# Nanobody substitutions against a putative Tatumella immunity lipoprotein

The target is a putative periplasmic immunity lipoprotein of the type VI secretion system from Tatumella, and the sequence used may be just one domain of it. The site combines a loop running from R18 to P23 with a group of strands. These present hydrophobic and aromatic side chains (I55, Y65, Y97, L99, I110) alongside the charged E53 and K112.

Target sequence: MKIYLLAALALLTGCCGRSGNVPETRQAVTVLQGNGPCITYAASPGDILLSAEFIRESGKGDNFYKSLISSRPVIKKGECLPVFGFHFEPAEQYNAYYLISNLNHPRKLILKSVFTLPGDHFGPAGVGP

Starting nanobody: QVQLVESGGGLVQAGGSLRLSCAASGFTSSFLFVWWYRQAPGKEREWVAAIFRLGLFTWYADSVKGRFTISRDNAKNTVYLQMNSLKPEDTAVYYCNVEKDVSQDSSKFYWGQGTQVTVSA

This is the structural model for those sequences.
């Protein structure tokens, strides 16, 4: 009896997927606190921060980038990731990217967060700048 | 709209070099990676190299490590693939690909049309 079913073609999904050496990207948990984000994730023991980037989605303004390769601060579970005193403009959408490694197993992880702080609305519309 | 144009392909003898370019227009600040992929006749498309964000972090497939270098000129919105010590096995159509980060979707991909690289023995 011959089986004519071509059961071997289920692997075409993810044809543009990443290799095992390229870090996976994971969405962080983001809660807005006061005038800034608290960005967290399920950190593993020994996780260290290698870099942080903050990008305004509009493409306008300065991007923020900080390399932490020499200091490699350890990240504790439940703590907000550092934002380094960066001023986030209200009503602007930002992408945050953190590159994470681990002291015990040297694989990398990219955390991302997309957020918009509440707008600041002044008197007549369009006043300033 | 992101548009990608590859150039720099051609015919080259084994041991030679080529430099591929991927020029991007309509660029936004939210893209996550630029990738090079290749596809040989009768084979599946395979990853070659990746460059993350501002270009400080790069990764390579084992088959090209040490021979190929991915780089980025942010002022020109252009990504390069320098290919040295080329082998007949490197013969393929090479594609650049931008992986754009979107709100809930981490994988929106934009492809160039590809550039043919042919390495003769």
């Amino acid at each position: 009896m011959k089986i004519y079913l071509l059961a071997a073609l289920a692997l075409l999904t993810g044809c543009c997927g990443r290799s095992g050496n390229v870090p996976e990207t994971r969405q962080a948990v983001t809660v807005l606190q006061g005038n800034g984000p608290c960005i967290t994730y399920a950190a593993s023991p020994g996780d260290i921060l290698l870099s942080a980037e903050f990008i305004r989605e509009s493409g306008k303004g300065d991007n923020f980038y900080k390399s932490l390769i020499s200091s490699r601060p350890v990240i504790k579970k439940g703590e907000c990731l550092p934002v380094f005193g960066f001023h986030f403009e209200p009503a602007e959408q930002y992408n945050a990217y953190y590159l994470i490694s681990n002291l015990n197993h040297p694989r990398k992880l990219i955390l991302k967060s997309v957020f918009t702080l509440p707008g600041d609305h002044f008197g007549p519309a369009g006043v300033g700048p | 709209q992101v548009q990608l144009v590859e150039s720099g392909g051609g015919l080259v003898q084994a041991g030679g070099s080529l430099r591929l370019s991927c020029a991007a227009s309509g660029f936004t600040s939210s893209f996550l990676f630029v990738w090079w992929y290749r596809q040989a006749p009768g084979k599946e498309r395979e990853w070659v190299a990746a460059i993350f964000r501002l270009g400080l972090f790069t990764w390579y497939a084992d088959s090209v490590k040490g021979r190929f270098t991915i780089s980025r000129d942010n002022a020109k919105n252009t990504v390069y693939l320098q290919m040295n010590s080329l082998k007949p096995e490197d013969t393929a159509v090479y594609y650049c690909n931008v992986e754009k980060d979107v709100s809930q979707d981490s994988s929106k991909f934009y492809w160039g049309q590809g550039t043919q690289v042919t390495v003769s023995a």

All the structures and binding effects described here come from computation, and none has been measured. Residues are numbered sequentially along each chain, so the nanobody does not follow an antibody numbering scheme. Every substitution is in the nanobody, and each mutant is compared with the parent sequence, meaning the best design up to that point.

## CDR3 and the contacts around CDR2

The first mutant is F109N, which replaces a CDR3 phenylalanine that has no steady contact with the target. Predicted binding is essentially unchanged, and the parent sequence stays. The asparagine finds no lasting partner either, which probably explains why so big a change in size and polarity matters so little.

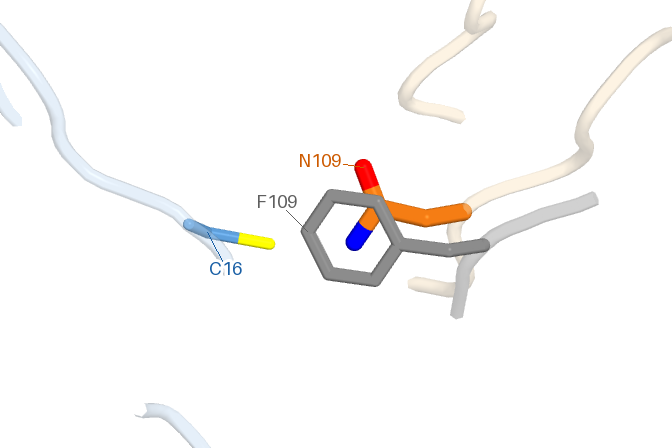
F109N near target C16, with the old side chain in gray, the new one in orange and target residues in blue. Here and below, any dashes link polar atoms that lie close in one sampled model; a bond that most other predictions lack is treated as absent in the text.

The next mutant combines R53K, F57Y and F109V. In CDR2, R53 forms a salt bridge with target E53 and lies against target I55 and Y97, while F57 rests on target I69 and L99. F109 has no steady partner. This mutant is predicted to bind far more weakly and is dropped. It gives no reliable model of the complex, so there are no new contacts to read. Lysine lacks arginine's flat guanidinium group, and tyrosine brings a hydroxyl to a hydrophobic patch. Either could be costly, though the effects cannot be separated.

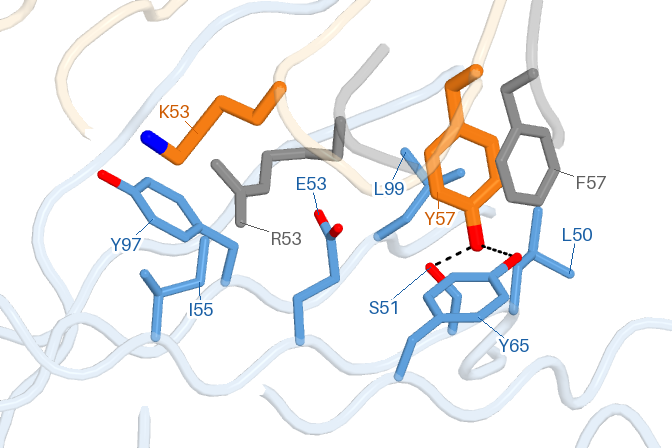
F57Y and R53K, with target residues including E53, I55, Y65, Y97 and L99.

A50S, F52M and L56E all fall in CDR2. A50 only grazes target V22, F52 sits against target I110, and L56 leans on target Y65. The result is a much poorer predicted binder, also discarded, with no dependable placement on the target. Losing the ring at 52 may loosen the packing, and a glutamate at 56 could be unwelcome near the acidic target E53. Neither substitution is tested alone.

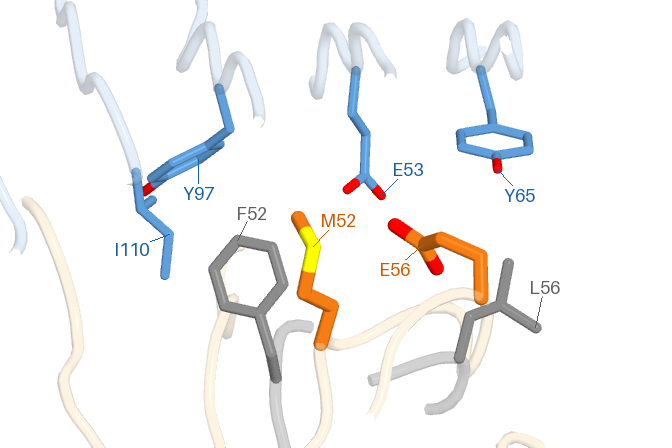
L56E and F52M, with target E53, Y65, Y97 and I110.

Another mutant reaches into all three CDRs with L32Y, R53Y and E99D. L32 touches target T25 and Y97, R53 has its contacts with target E53, I55 and Y97, and E99 forms a salt bridge with target R18. Predicted binding is much weaker, so the parent sequence is kept. The bound arrangement is too uncertain to interpret, but two charge pairs are plausibly at risk: tyrosine removes the positive charge at 53, and aspartate shortens the reach toward target R18. The larger ring at 32 might also crowd its neighbors.

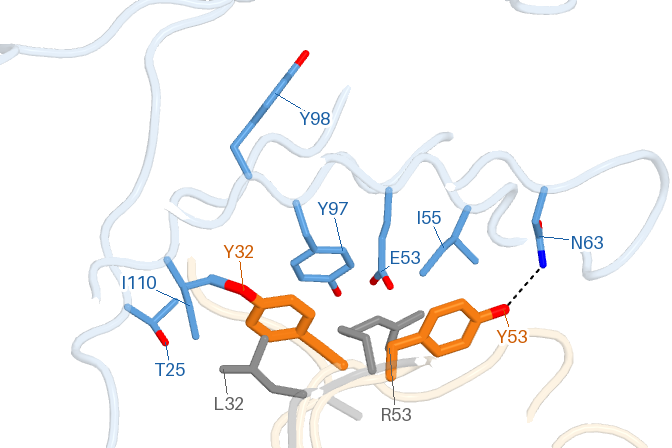
R53Y and L32Y, with target residues including T25, E53, I55 and Y97.

## CDR2 against the target strands

F57L changes only the phenylalanine that rests on target I69 and L99. This mutant is predicted to bind more tightly and becomes the parent sequence.

The leucine keeps the contact with target L99, gives up I69, and the nanobody shifts on the target. Framework Y37 gains a hydrogen bond to target S19, framework W47 meets target G20, and F52 now lies against target E53. Meanwhile R53 loses its salt bridge to target E53, and W59 loses its hydrogen bond to the backbone of target N21. A likely reading is that the smaller side chain, still hydrophobic, lets the whole binding face settle into a better position.

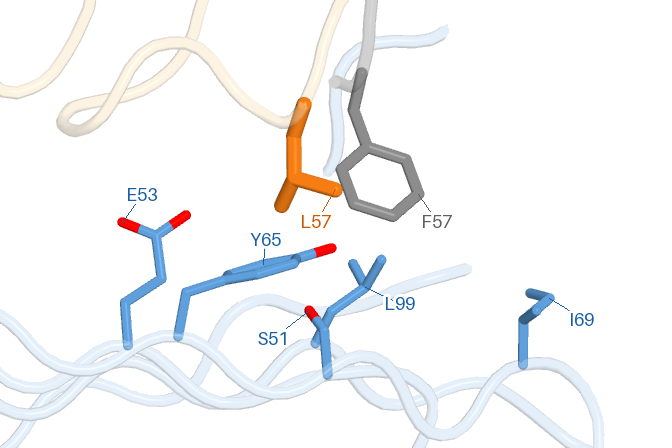
F57L, with target S51, E53, Y65, I69 and L99.

In this new parent sequence, L54 nestles among target E53, I55 and N63. L54G removes its side chain, and the mutant is a far poorer predicted binder that is not kept. The glycine barely reaches target E53, and the nanobody moves again. The leucine probably fills a space that the backbone cannot fill alone, and glycine may also make the loop more flexible.

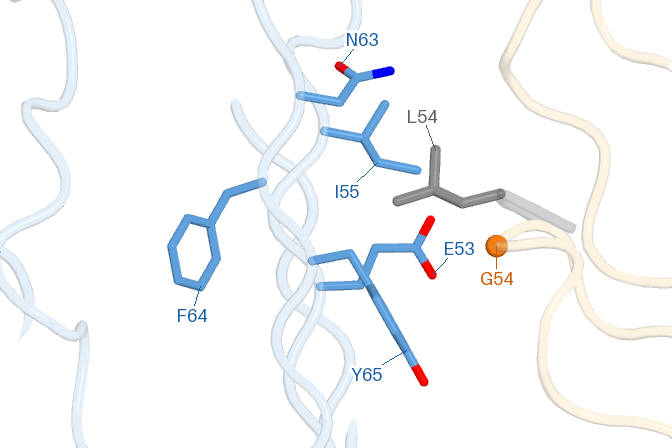
L54G, with target E53, I55, N63, F64 and Y65.

## CDR1 and the target loop

F33G, L56S and N97R come together in the next mutant. F33 in CDR1 contacts target R18, V22 and I110, L56 lies on target Y65, and the nanobody's N97 has no steady partner. The combination is predicted to bind much more weakly and is set aside. The nanobody adopts a different orientation, in which none of the new residues holds a lasting contact. Stripping hydrophobic bulk from two separate parts of the interface is a plausible cause, although the added arginine may contribute.

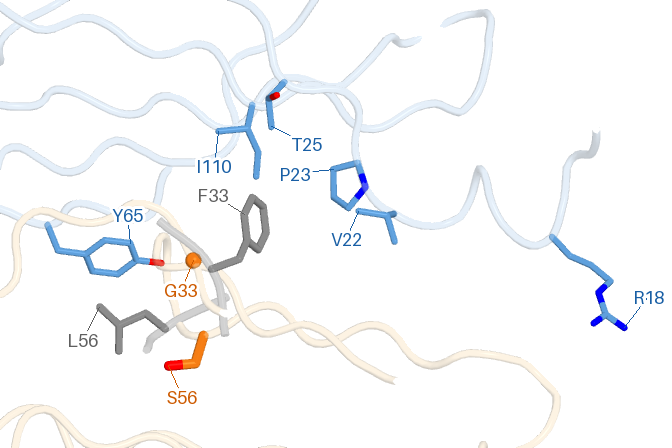
F33G and L56S, with target residues including R18, V22, Y65 and I110.

F33M alters that same phenylalanine alone, where it spans target R18, V22 and I110. Predicted binding is again far weaker, and the parent sequence stands. No trustworthy complex emerges. Since methionine is hydrophobic and fairly large, greasiness alone seems insufficient here. The position probably needs the flat, rigid shape of the ring, an idea that also fits the mutant carrying glycine.

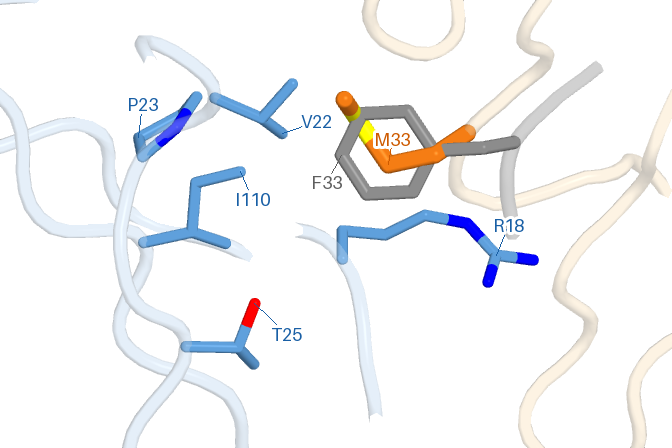
F33M, with target R18, V22, P23, T25 and I110.

## CDR3 near target Q27 and K112

Q104P replaces a CDR3 glutamine that lies against target Q27. The mutant is a poorer predicted binder and is not carried forward. Proline makes only glancing contact with target Q27 and K112. The loss may come from its shorter reach, or from the restriction it places on the loop's backbone.

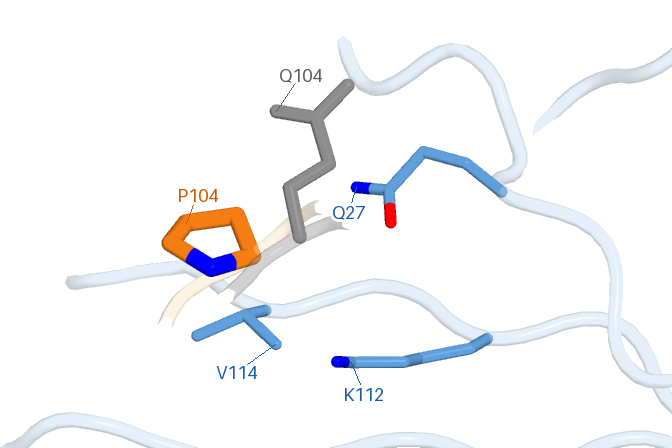
Q104P, with target Q27, K112 and V114.

The next mutant carries W35Q, D101Y and S107N. W35 in CDR1 presses on target R18 and V22. D101 forms a hydrogen bond with target Y97 and both touches and charge-pairs with target K112, while S107 has no steady contact. This one is predicted to bind far more weakly and is dropped, with no convincing bound structure. It gives up a broad aromatic surface against the target loop as well as the charge that complements target K112, and either loss could account for the result.

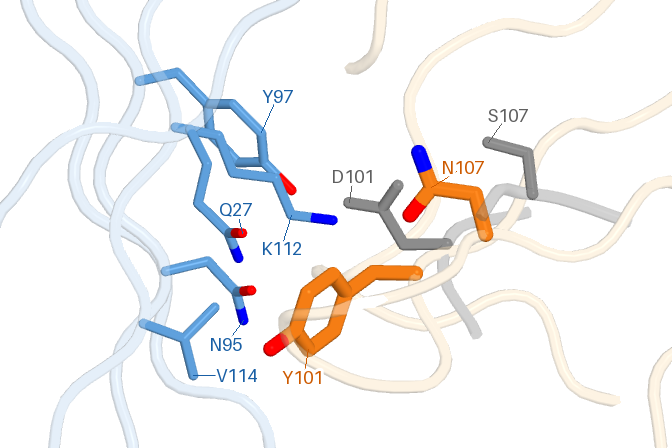
D101Y and S107N, with target Q27, N95, Y97, K112 and V114.

D105S changes a CDR3 aspartate that has no lasting contact with the target. Predicted binding is weaker, so the parent sequence remains. The serine just brushes target Q27, and other contacts rearrange. R53 regains its packing and salt bridge with target E53, and Q104 forms a hydrogen bond to the backbone of target V114. In exchange, the hydrogen bonds from Y37 to target S19 and from R53 to target Y97 disappear, as does the contact of F52 with target E53.

These trades do not clearly explain the outcome. They do suggest that a residue without direct contacts can influence the interface, and that restoring a salt bridge need not improve a design.

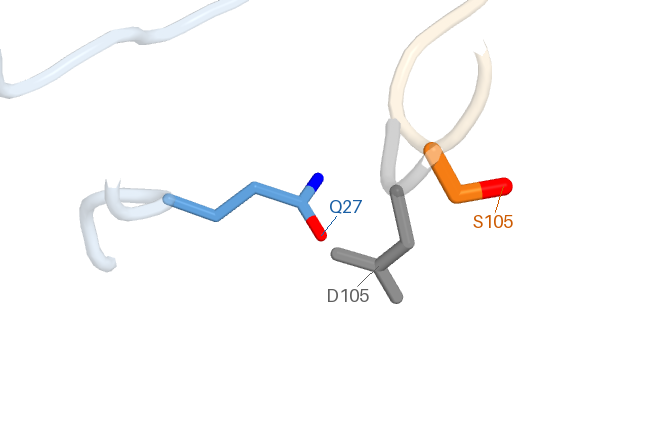
D105S, with target Q27.

## CDR2 and the neighboring loops

S29F, L57I and F109Y form the next mutant. Of the original residues, only L57 has a steady contact, with target L99. The mutant is a much poorer predicted binder and is discarded, and its position on the target cannot be assigned reliably. Isoleucine branches closer to the backbone than leucine and may fit badly here. The new ring at 29 could also disturb CDR1, so the isoleucine cannot be singled out.

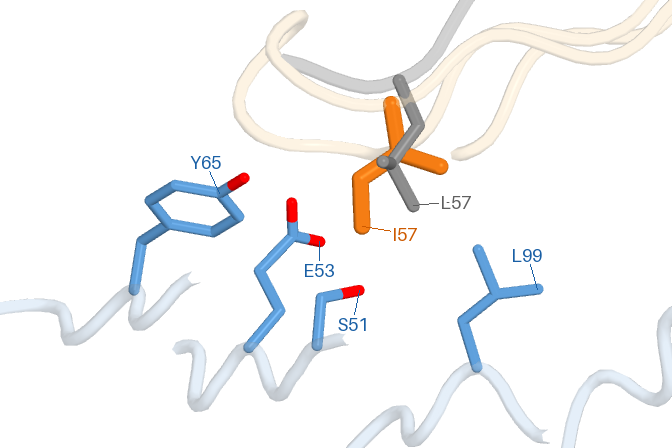
L57I, with target S51, E53, Y65 and L99.

L56H is combined with S106G and S107T. L56 rests on target Y65, and neither CDR3 serine has a steady partner. This mutant is predicted to bind more tightly and takes over as the parent sequence, with all three substitutions.

Histidine keeps the contact with target Y65, while G106 and T107 make no lasting contacts. Elsewhere, F33 parts from target I110, Q104 parts from target Q27, and Y37 loses its hydrogen bond to target S19, so the contacts offer no obvious explanation for the gain. The histidine ring may suit the tyrosine, or the CDR3 substitutions may favor a better loop shape. No mutant separates these possibilities.

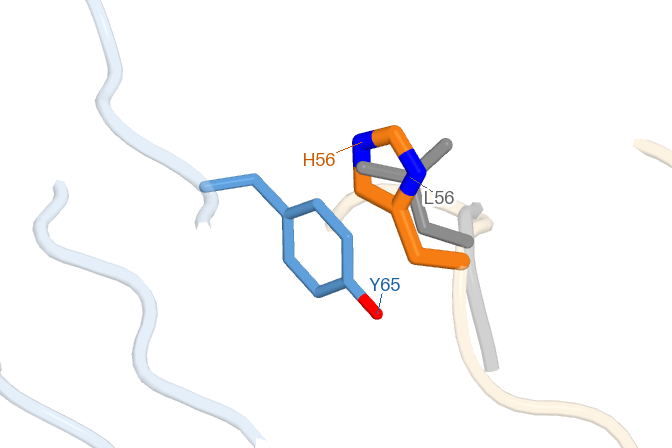
L56H, with target Y65.

L54Y puts an aromatic ring in place of the leucine that sits among target E53, I55 and N63. It is predicted to bind far more weakly and is not kept. There is no reliable complex to inspect, but tyrosine may simply be too bulky. Together with the glycine result, this suggests a space closely matched to a medium-sized hydrophobic side chain.

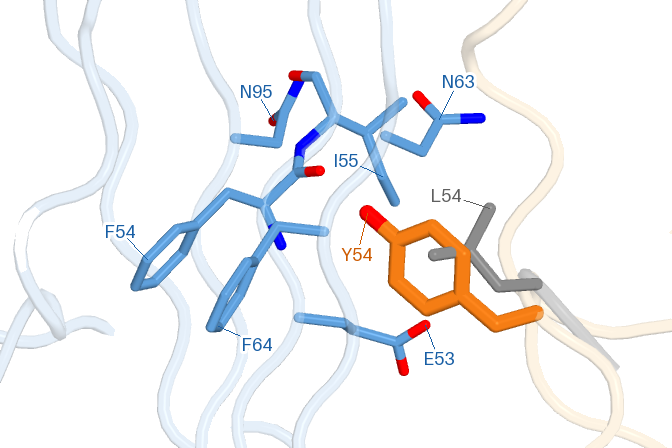
L54Y, laid onto the parent sequence's pose, with target residues including E53, I55, N63 and F64.

S30D, L32P and L57P change CDR1 and CDR2 together. S30 only skims target E57, L32 lies against target Y97, and L57 against target L99. Predicted binding is much weaker, leaving the parent sequence in place, and no credible bound arrangement appears. The prolines remove leucine side chains and could distort both loops, while the aspartate may repel target E57. Their individual shares are unknown.

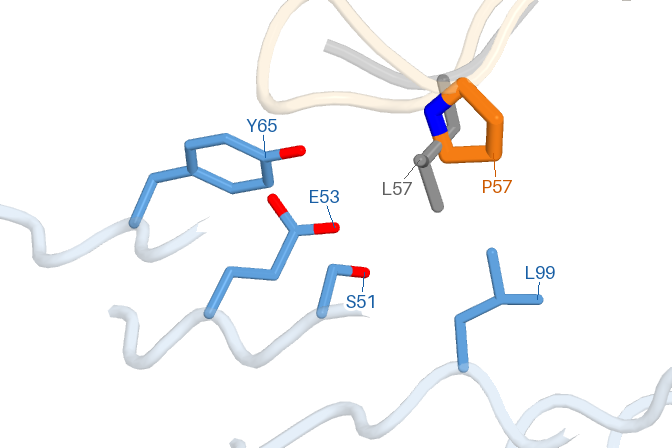
L57P, laid onto the parent sequence's pose, with target S51, E53, Y65 and L99.

## The whole interface

The best design overall carries L56H, F57L, S106G and S107T. It is a far better predicted binder than the starting nanobody, and its interface is modelled with confidence.

Final nanobody: QVQLVESGGGLVQAGGSLRLSCAASGFTSSFLFVWWYRQAPGKEREWVAAIFRLGHLTWYADSVKGRFTISRDNAKNTVYLQMNSLKPEDTAVYYCNVEKDVSQDGTKFYWGQGTQVTVSA

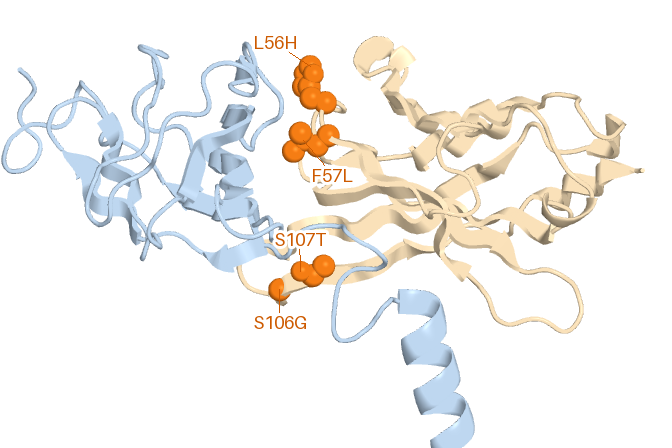
The final complex, with the target in pale blue, the nanobody in pale orange and the side chains that differ from the start as orange spheres.

Against the target loop, the predictions favor aromatic side chains. The nanobody's F33, W35, W47 and W59 all meet target V22, and the tryptophans also cover target R18, S19, N21 and P23 between them. The evidence is clearest at 33, where even methionine is a poor substitute.

On the target strands, the predictions favor hydrophobic side chains of the proper size. Leucine suits position 54, against target E53, I55 and N63, and outperforms phenylalanine at 57, against target L99. The nanobody's L32 and F52 lie on target Y97, with F52 also reaching target E53 and I110. Position 56 accepts leucine or histidine against target Y65.

Complementary charges complete the modelled interface. The nanobody's E99 pairs with target R18, and D101 with target K112. Its R53 now pairs with target E57 while touching target I55 and forming a hydrogen bond with target Y97. These charges look worth keeping, although they are only ever changed alongside other residues.

The substitutions to avoid, on these predictions, are glycine or tyrosine at 54, methionine at 33, proline at 104 and serine at 105. Changing several contact residues at once also fares badly, whereas position 109 tolerates asparagine with little predicted effect.